Minibinder edits against a Bacillota winged helix-turn-helix protein

The starting design was a 71-residue minibinder that laid two helices across its target, a winged helix-turn-helix domain-containing protein from Bacillota. Nothing was measured at the bench: all structures and outcomes here were computed.

Target sequence: MNQSFSLGDLYIDYDKRIVTVVGKAVHLTPIEYRIIVLLSLNAGTVLTHEFLCRELWGPYAGKSKALRVNVANLRRKIEKNTADPQYILTEMGVGYRMLEEI

Starting design: SEEEVAEIGRMIDAYEAVMREFFPEFVANLEASGLGEEEKRQIRDRMQAEVEENIASLRAYLEEQKRLANQ

Backbone model:
């Protein structure tokens, strides 16, 4: 059972539900937090758009942009440069992946 | 900074626009599910509350950023 996750300057305390970047707490919405938890617990594995949508909103979520906008918002809060992400990669046409090492 | 606050404002506007599309699609899929009317109502109400909670969280984030920019 993982109690925390570290990658570069990103740190997640799963027990306390705290996310820090360079030691500074980051305000995440409930959905943003769920996304980073799903990705970090499965670091190295591509999580598909459909899998993420089902985990986040259940079987009735449509083909909307909801996942994409939430990932974009999450990236703005944790990435130094969203055009060159260090933590969350887009796997084009497939989904998203948390890196295992910088 | 004032520029970061403006960008967060645009982020919230875009988020709300996307969720306005998301929710009717979710309801349509739910209506097609074959579930009972009371069960569908409970799932719909729960999703609506979750969407509103996330929008409120983004607005709180914006207000905190505005406060920091005024220091």
């Amino acid at each position: 059972m993982n109690q925390s996750f570290s990658l570069g300057d990103l740190y997640i305390d799963y027990d306390k539900r705290i996310v820090t970047v360079v030691g500074k707490a980051v305000h995440l919405t409930p959905i943003e937090y769920r996304i980073i938890v799903l990705l970090s617990l499965n670091a190295g594995t591509v999580l598909t758009h459909e899998f993420l949508c089902r985990e986040l909103w259940g079987p009735y979520a449509g083909k909307s942009k909801a996942l994409r906008v939430n990932v974009a918002n999450l990236r703005r809060k944790i990435e130094k440069n969203t055009a060159d992400p260090q933590y969350i990669l887009t796997e084009m046409g497939v989904g998203y992946r948390m890196l295992e090492e910088i | 900074s004032e520029e970061e606050v403006a960008e967060i404002g645009r982020m919230i506007d875009a988020y709300e626009a996307v969720m306005r599309e998301f929710f009717p699609e979710f309801v349509a899929n739910l209506e097609a599910s074959g579930l009972g009317e009371e069960e569908k109502r409970q799932i719909r109400d729960r999703m609506q509350a979750e969407v509103e909670e996330n929008i409120a969280s983004l607005r709180a984030y914006l207000e905190e950023q505005k406060r920091l920019a005024n220091q």

The binder's first helix ran from target Arg76 along the helix bearing Val69 and Ala66 to the loop spanning Tyr60 to Ser64. Its second helix crossed target Trp57, Arg34 and the stretch from His27 to Ile31. Each mutant was made from, and compared with, the best design so far, called the working design.

1. F22M with E50M lowered predicted affinity. Binder Phe22 had nestled among target Trp57, Ala61, Ser64 and Ala66, whereas methionine reached only Ala61 and Ser64. Binder Met50 traded a salt bridge to target Arg34 for nonpolar contact with Ile31 and Trp57. Several other first-helix contacts also went, suggesting looser seating, but neither edit could be blamed alone.

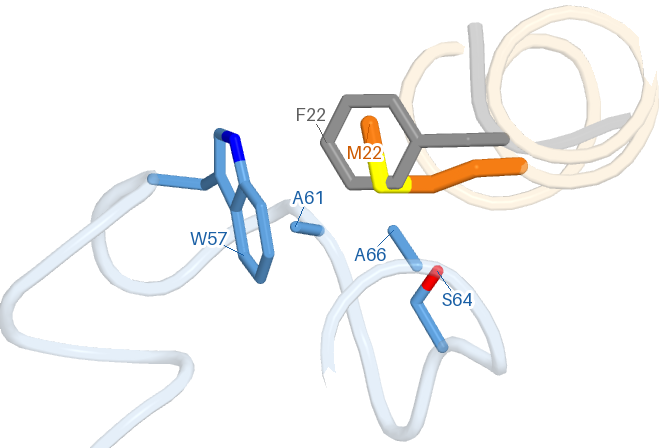
F22M beside target Trp57, Ala61, Ser64 and Ala66, with the old side chain gray, the new one orange and target residues blue. Each close-up shows one of several predicted models, with close polar atoms joined by dashes; the text follows the consensus of the predictions, so the two can differ.

2. Binding-wise, the E25L mutant was predicted to be severely impaired. Glu25, in the binder's first helix, had touched target Gly62 and hydrogen-bonded to the backbone of Lys63 and Ser64. A leucine side chain cannot accept such bonds, which may explain why the complex could not be modelled reliably.

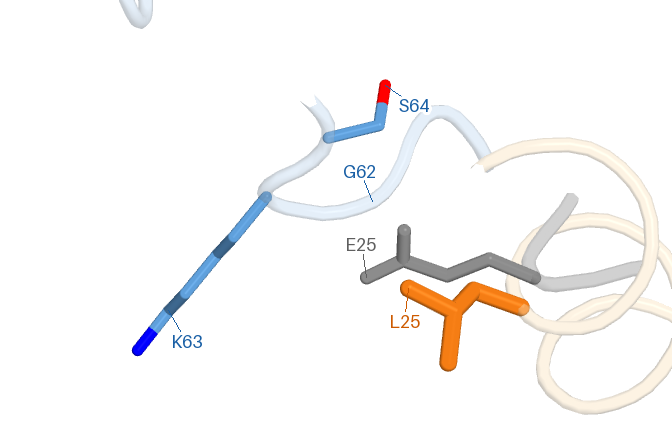
E25L overlaid on the earlier pose, near target Gly62, Lys63 and Ser64.

3. F22M with E53T appeared to weaken modelled binding greatly. No dependable placement emerged. The pair removed the ring beside target Trp57 and shortened the second-helix residue that had rested on target Pro30, so both helices may have lost support.

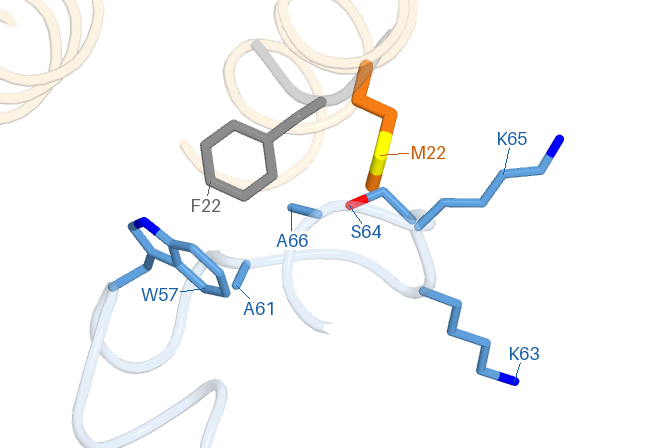
F22M overlaid on the earlier pose, among target Trp57, Ala61 and Lys63 to Ala66.

4. S57Y cut predicted affinity sharply. Ser57, in the binder's second helix, had lain against target Thr29 and made hydrogen bonds with His27, one involving backbone. Tyrosine touched both residues and Pro30 too, but lost the bonds. A small polar group probably suited this close approach better than a bulky ring.

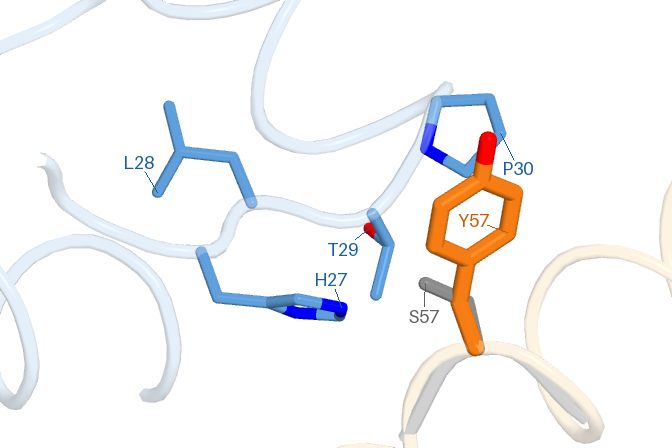
S57Y beside target His27, Leu28, Thr29 and Pro30.

5. In computed binding, the E25K and E50F mutant fared far worse. Its position on the target was uncertain. Lysine could not accept hydrogen bonds from the target loop's backbone, and phenylalanine could not pair with target Arg34. Either loss might have contributed.

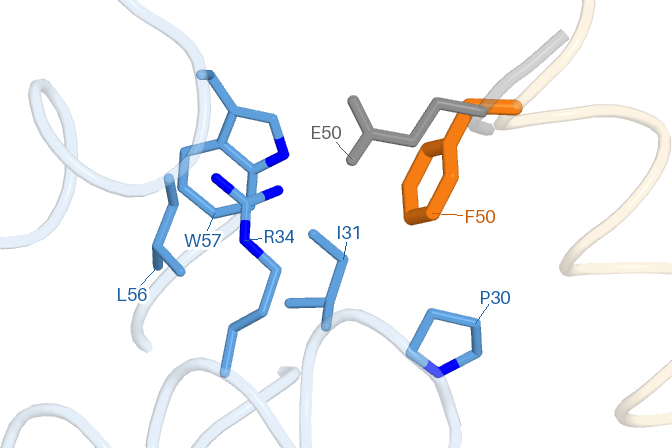
E50F overlaid on the earlier pose, near target Pro30, Ile31, Arg34, Leu56 and Trp57.

6. L30M appeared to have little effect on predicted binding and was not kept. Methionine, flexible and similar in size to leucine, preserved this first-helix contact with target Tyr60, although binder Ile43 lost touch with that ring.

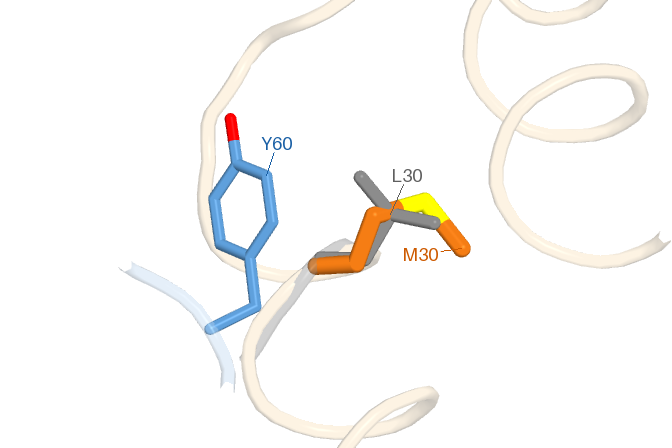
L30M beside target Tyr60.

7. L30W brought a steep drop in predicted affinity. Leucine had been one of several binder side chains around target Tyr60, and tryptophan left no trustworthy model of the complex. Since methionine was tolerated, the large, rigid ring probably overfilled the space.

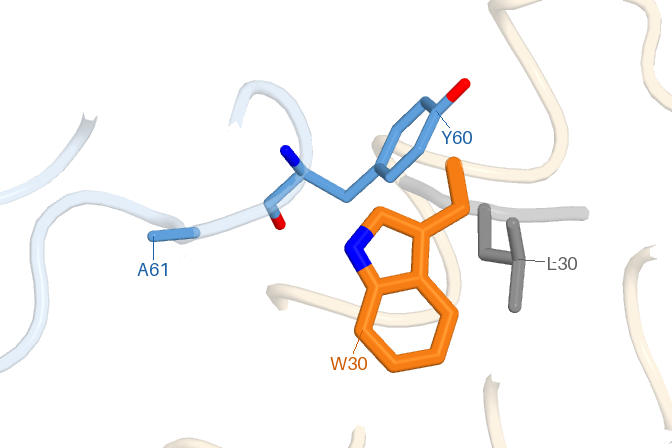
L30W overlaid on the earlier pose, near target Tyr60 and Ala61.

8. For binding, the M11Q mutant was predicted to be impaired. Met11, early in the binder's first helix, had leaned on target Asn73 and Arg76. Glutamine stayed against Arg76 and hydrogen-bonded to it but left Asn73, while binder Leu35 lost target Tyr60. An exposed hydrogen bond competes with water and may not have repaid the lost packing.

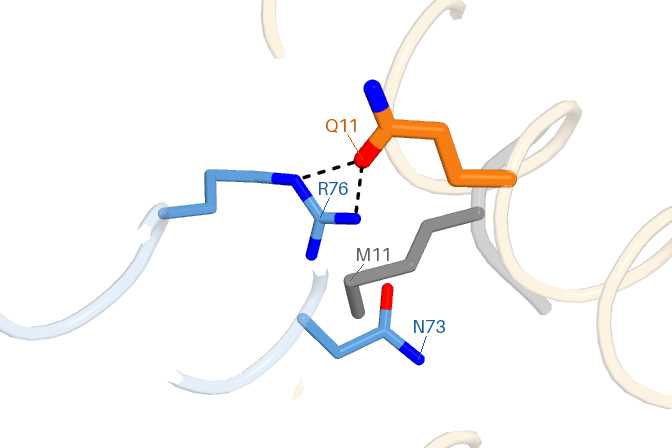
M11Q beside target Asn73 and Arg76.

9. M47H with S57I appeared to damage modelled binding badly. The binder had no convincing placement. Histidine put a polar ring where methionine had met target Trp57, and isoleucine replaced the serine bonded to target His27. The result echoed S57Y, though the two edits could not be separated.

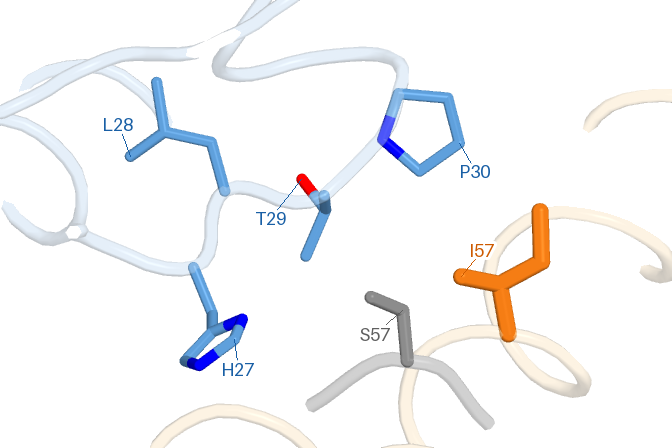
S57I beside target His27, Leu28, Thr29 and Pro30.

10. F22H with E53L greatly reduced predicted affinity. Binder His22 still touched target Trp57, Ala61 and Ala66 and now hydrogen-bonded to Ser64, while binder Leu53 still met target Pro30. Binder Ile43 lost target Tyr60, but such modest changes hardly explained the drop. Burying a polar ring in a largely nonpolar site was one possible cost.

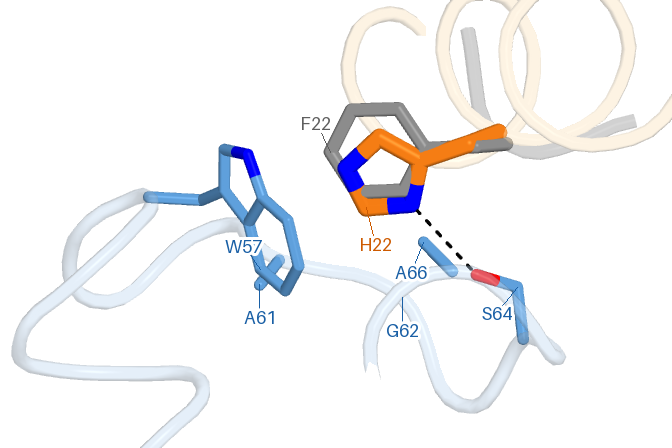
F22H among target Trp57, Ala61, Gly62, Ser64 and Ala66.

11. Binding-wise, the L58K mutant came out far weaker in the prediction. Leu58, in the binder's second helix, had rested on target Thr29, and with lysine the binding arrangement became uncertain. A positive charge near target Lys77 may have been unfavorable, despite the nearby target Glu32.

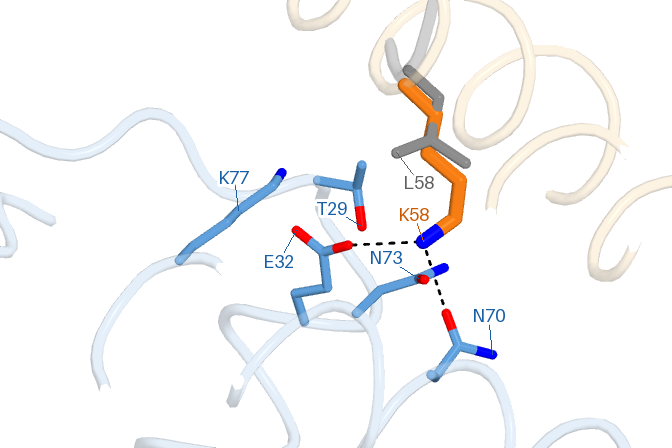
L58K near target Thr29, Glu32, Asn70, Asn73 and Lys77.

12. E25Y appeared to impair predicted binding severely. Again no reliable complex formed in the model. Like leucine, tyrosine was presumably a poor substitute for a carboxylate facing the backbone of target Lys63 and Ser64.

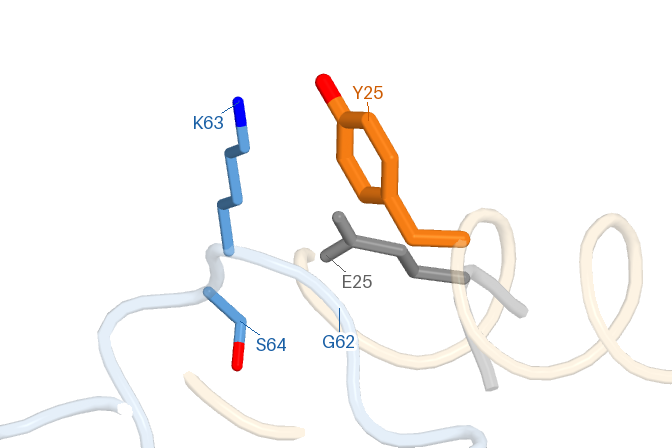
E25Y overlaid on the earlier pose, near target Gly62, Lys63 and Ser64.

13. N54L lowered computed affinity by a wide margin. Asn54, in the binder's second helix, had sat against target Pro30 and Ile31 while hydrogen-bonding to Thr29 and the Ile31 backbone. Leucine is similar in size but cannot make those bonds, a likely reason that the binder could no longer be placed with confidence.

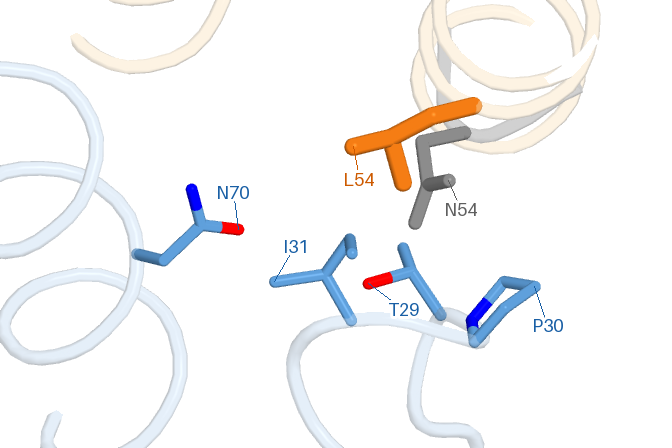
N54L near target Thr29, Pro30, Ile31 and Asn70.

14. In predicted binding, the S33Y mutant was worse. At the end of the binder's first helix, tyrosine touched target Tyr60 just as serine had, and binder Glu50 gained contact with target Ile31. The contacts offered no clear reason for the decline.

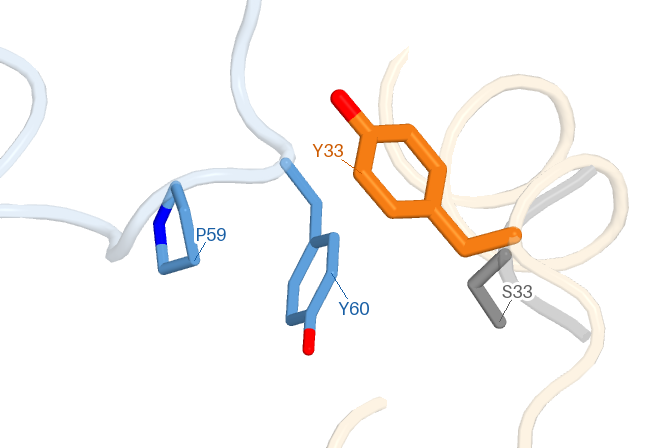
S33Y beside target Pro59 and Tyr60.

15. V5T appeared to improve modelled binding, and the mutant became the working design. Neither valine nor threonine, near the start of the binder's first helix, had lasting contact with the target, and binder Glu25 even lost its bond to the target Lys63 backbone. Any benefit was presumably indirect.

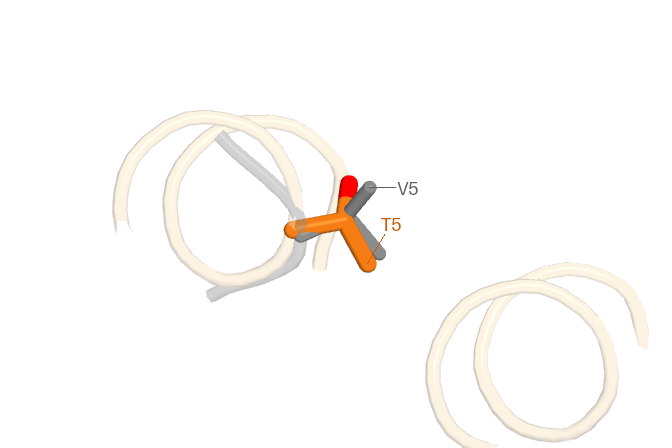
V5T, with no target residue close enough to draw.

16. N29E with L58Q raised predicted affinity, and both edits joined V5T in the working design. Binder Glu29 stayed against target Tyr60 but lost asparagine's hydrogen bond to its backbone. Binder Gln58 kept the contact with target Thr29 and added hydrogen bonds to Glu32 and Lys77. A neutral amide can both donate and accept, so it plausibly suited these opposite charges better than lysine had. Binder Glu64 also gained a bond to target His27, and binder Met11 made steady contact with target Arg76. Neither edit was tested alone.

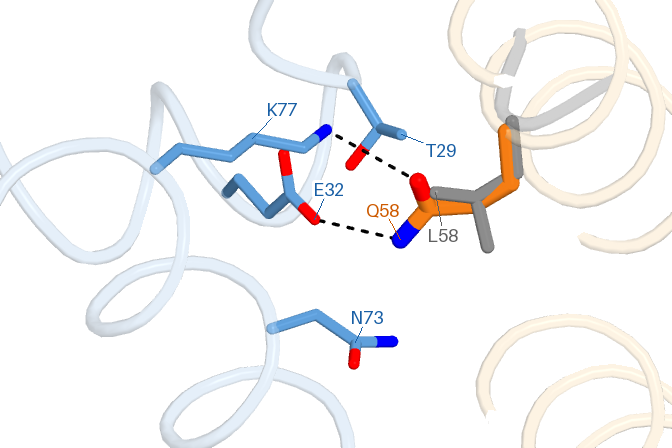
L58Q among target Thr29, Glu32, Asn73 and Lys77.

17. Binding-wise, the E29N and E50M mutant was predicted to be about unchanged, and it was set aside. Binder Asn29 recovered its bond to the target Tyr60 backbone, while binder Met50 again exchanged the target Arg34 salt bridge for packing on Ile31 and Trp57. Unless the edits offset each other, neither glutamate was essential, which pointed tentatively to L58Q in mutant 16 and F22M in mutant 1 as the more influential edits.

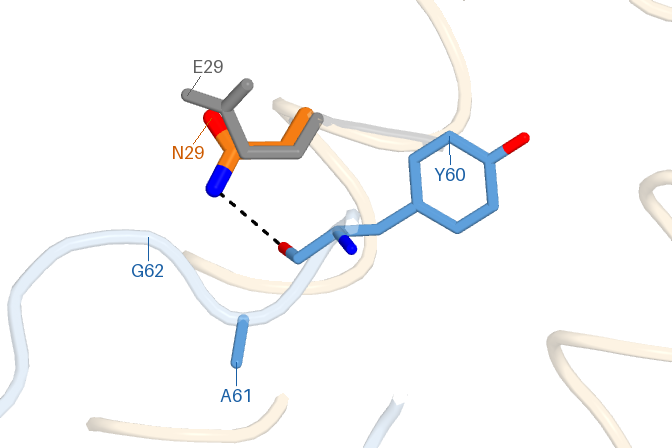
E29N near target Tyr60, Ala61 and Gly62.

18. M11E with E25L appeared to weaken predicted binding greatly. Binder Glu11 formed a salt bridge with target Arg76, but binder Leu25 had no lasting target contact. Binder Phe22, Asn54 and Glu64 lost contact with target Ser64, Pro30 and His27, respectively. The result matched the earlier failures at position 25, yet Glu25 had only grazed target Lys63 in the working design, so lost hydrogen bonds could not be the whole story. M11E may have contributed.

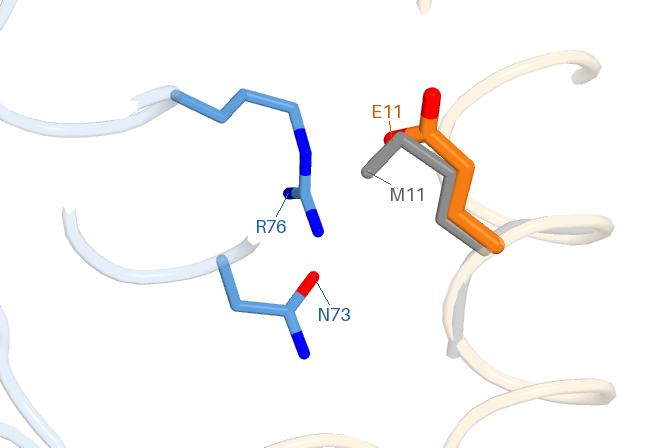
M11E beside target Asn73 and Arg76.

The best design overall was mutant 16, carrying V5T, N29E and L58Q. Its interface was modelled with confidence, and its predicted binding was far better than that of the starting design.

Final design: SEEETAEIGRMIDAYEAVMREFFPEFVAELEASGLGEEEKRQIRDRMQAEVEENIASQRAYLEEQKRLANQ

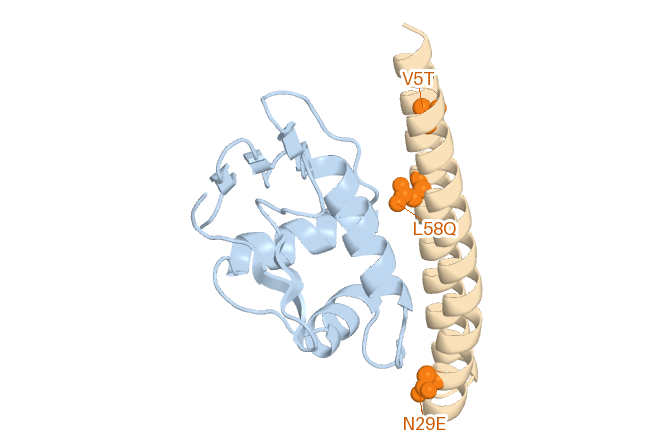
The final complex, with the target pale blue, the binder pale orange and side chains that differ from the start as orange spheres.

Against this target, the predictions favored small or neutral polar groups along the binder's second helix: Asn54 for target Thr29 and the Ile31 backbone, Ser57 for target His27, and probably Gln58 between target Glu32 and Lys77. Leucine at 54, bulk at 57 and lysine at 58 all fared badly. Position 50 seemed to accept either glutamate or methionine.

On the first helix, they favored Phe22 beside target Trp57, though it was only ever replaced alongside another edit, and Met11 against target Arg76. Around target Tyr60 they favored leucine or methionine at 30, serine at 33, and apparently either asparagine or glutamate at 29, with large rings at 30 and 33 best avoided. Every mutant lacking Glu25 did far worse, even though that residue had little contact in the final model. Added bulk or a new polar contact did not by itself ensure better predicted binding.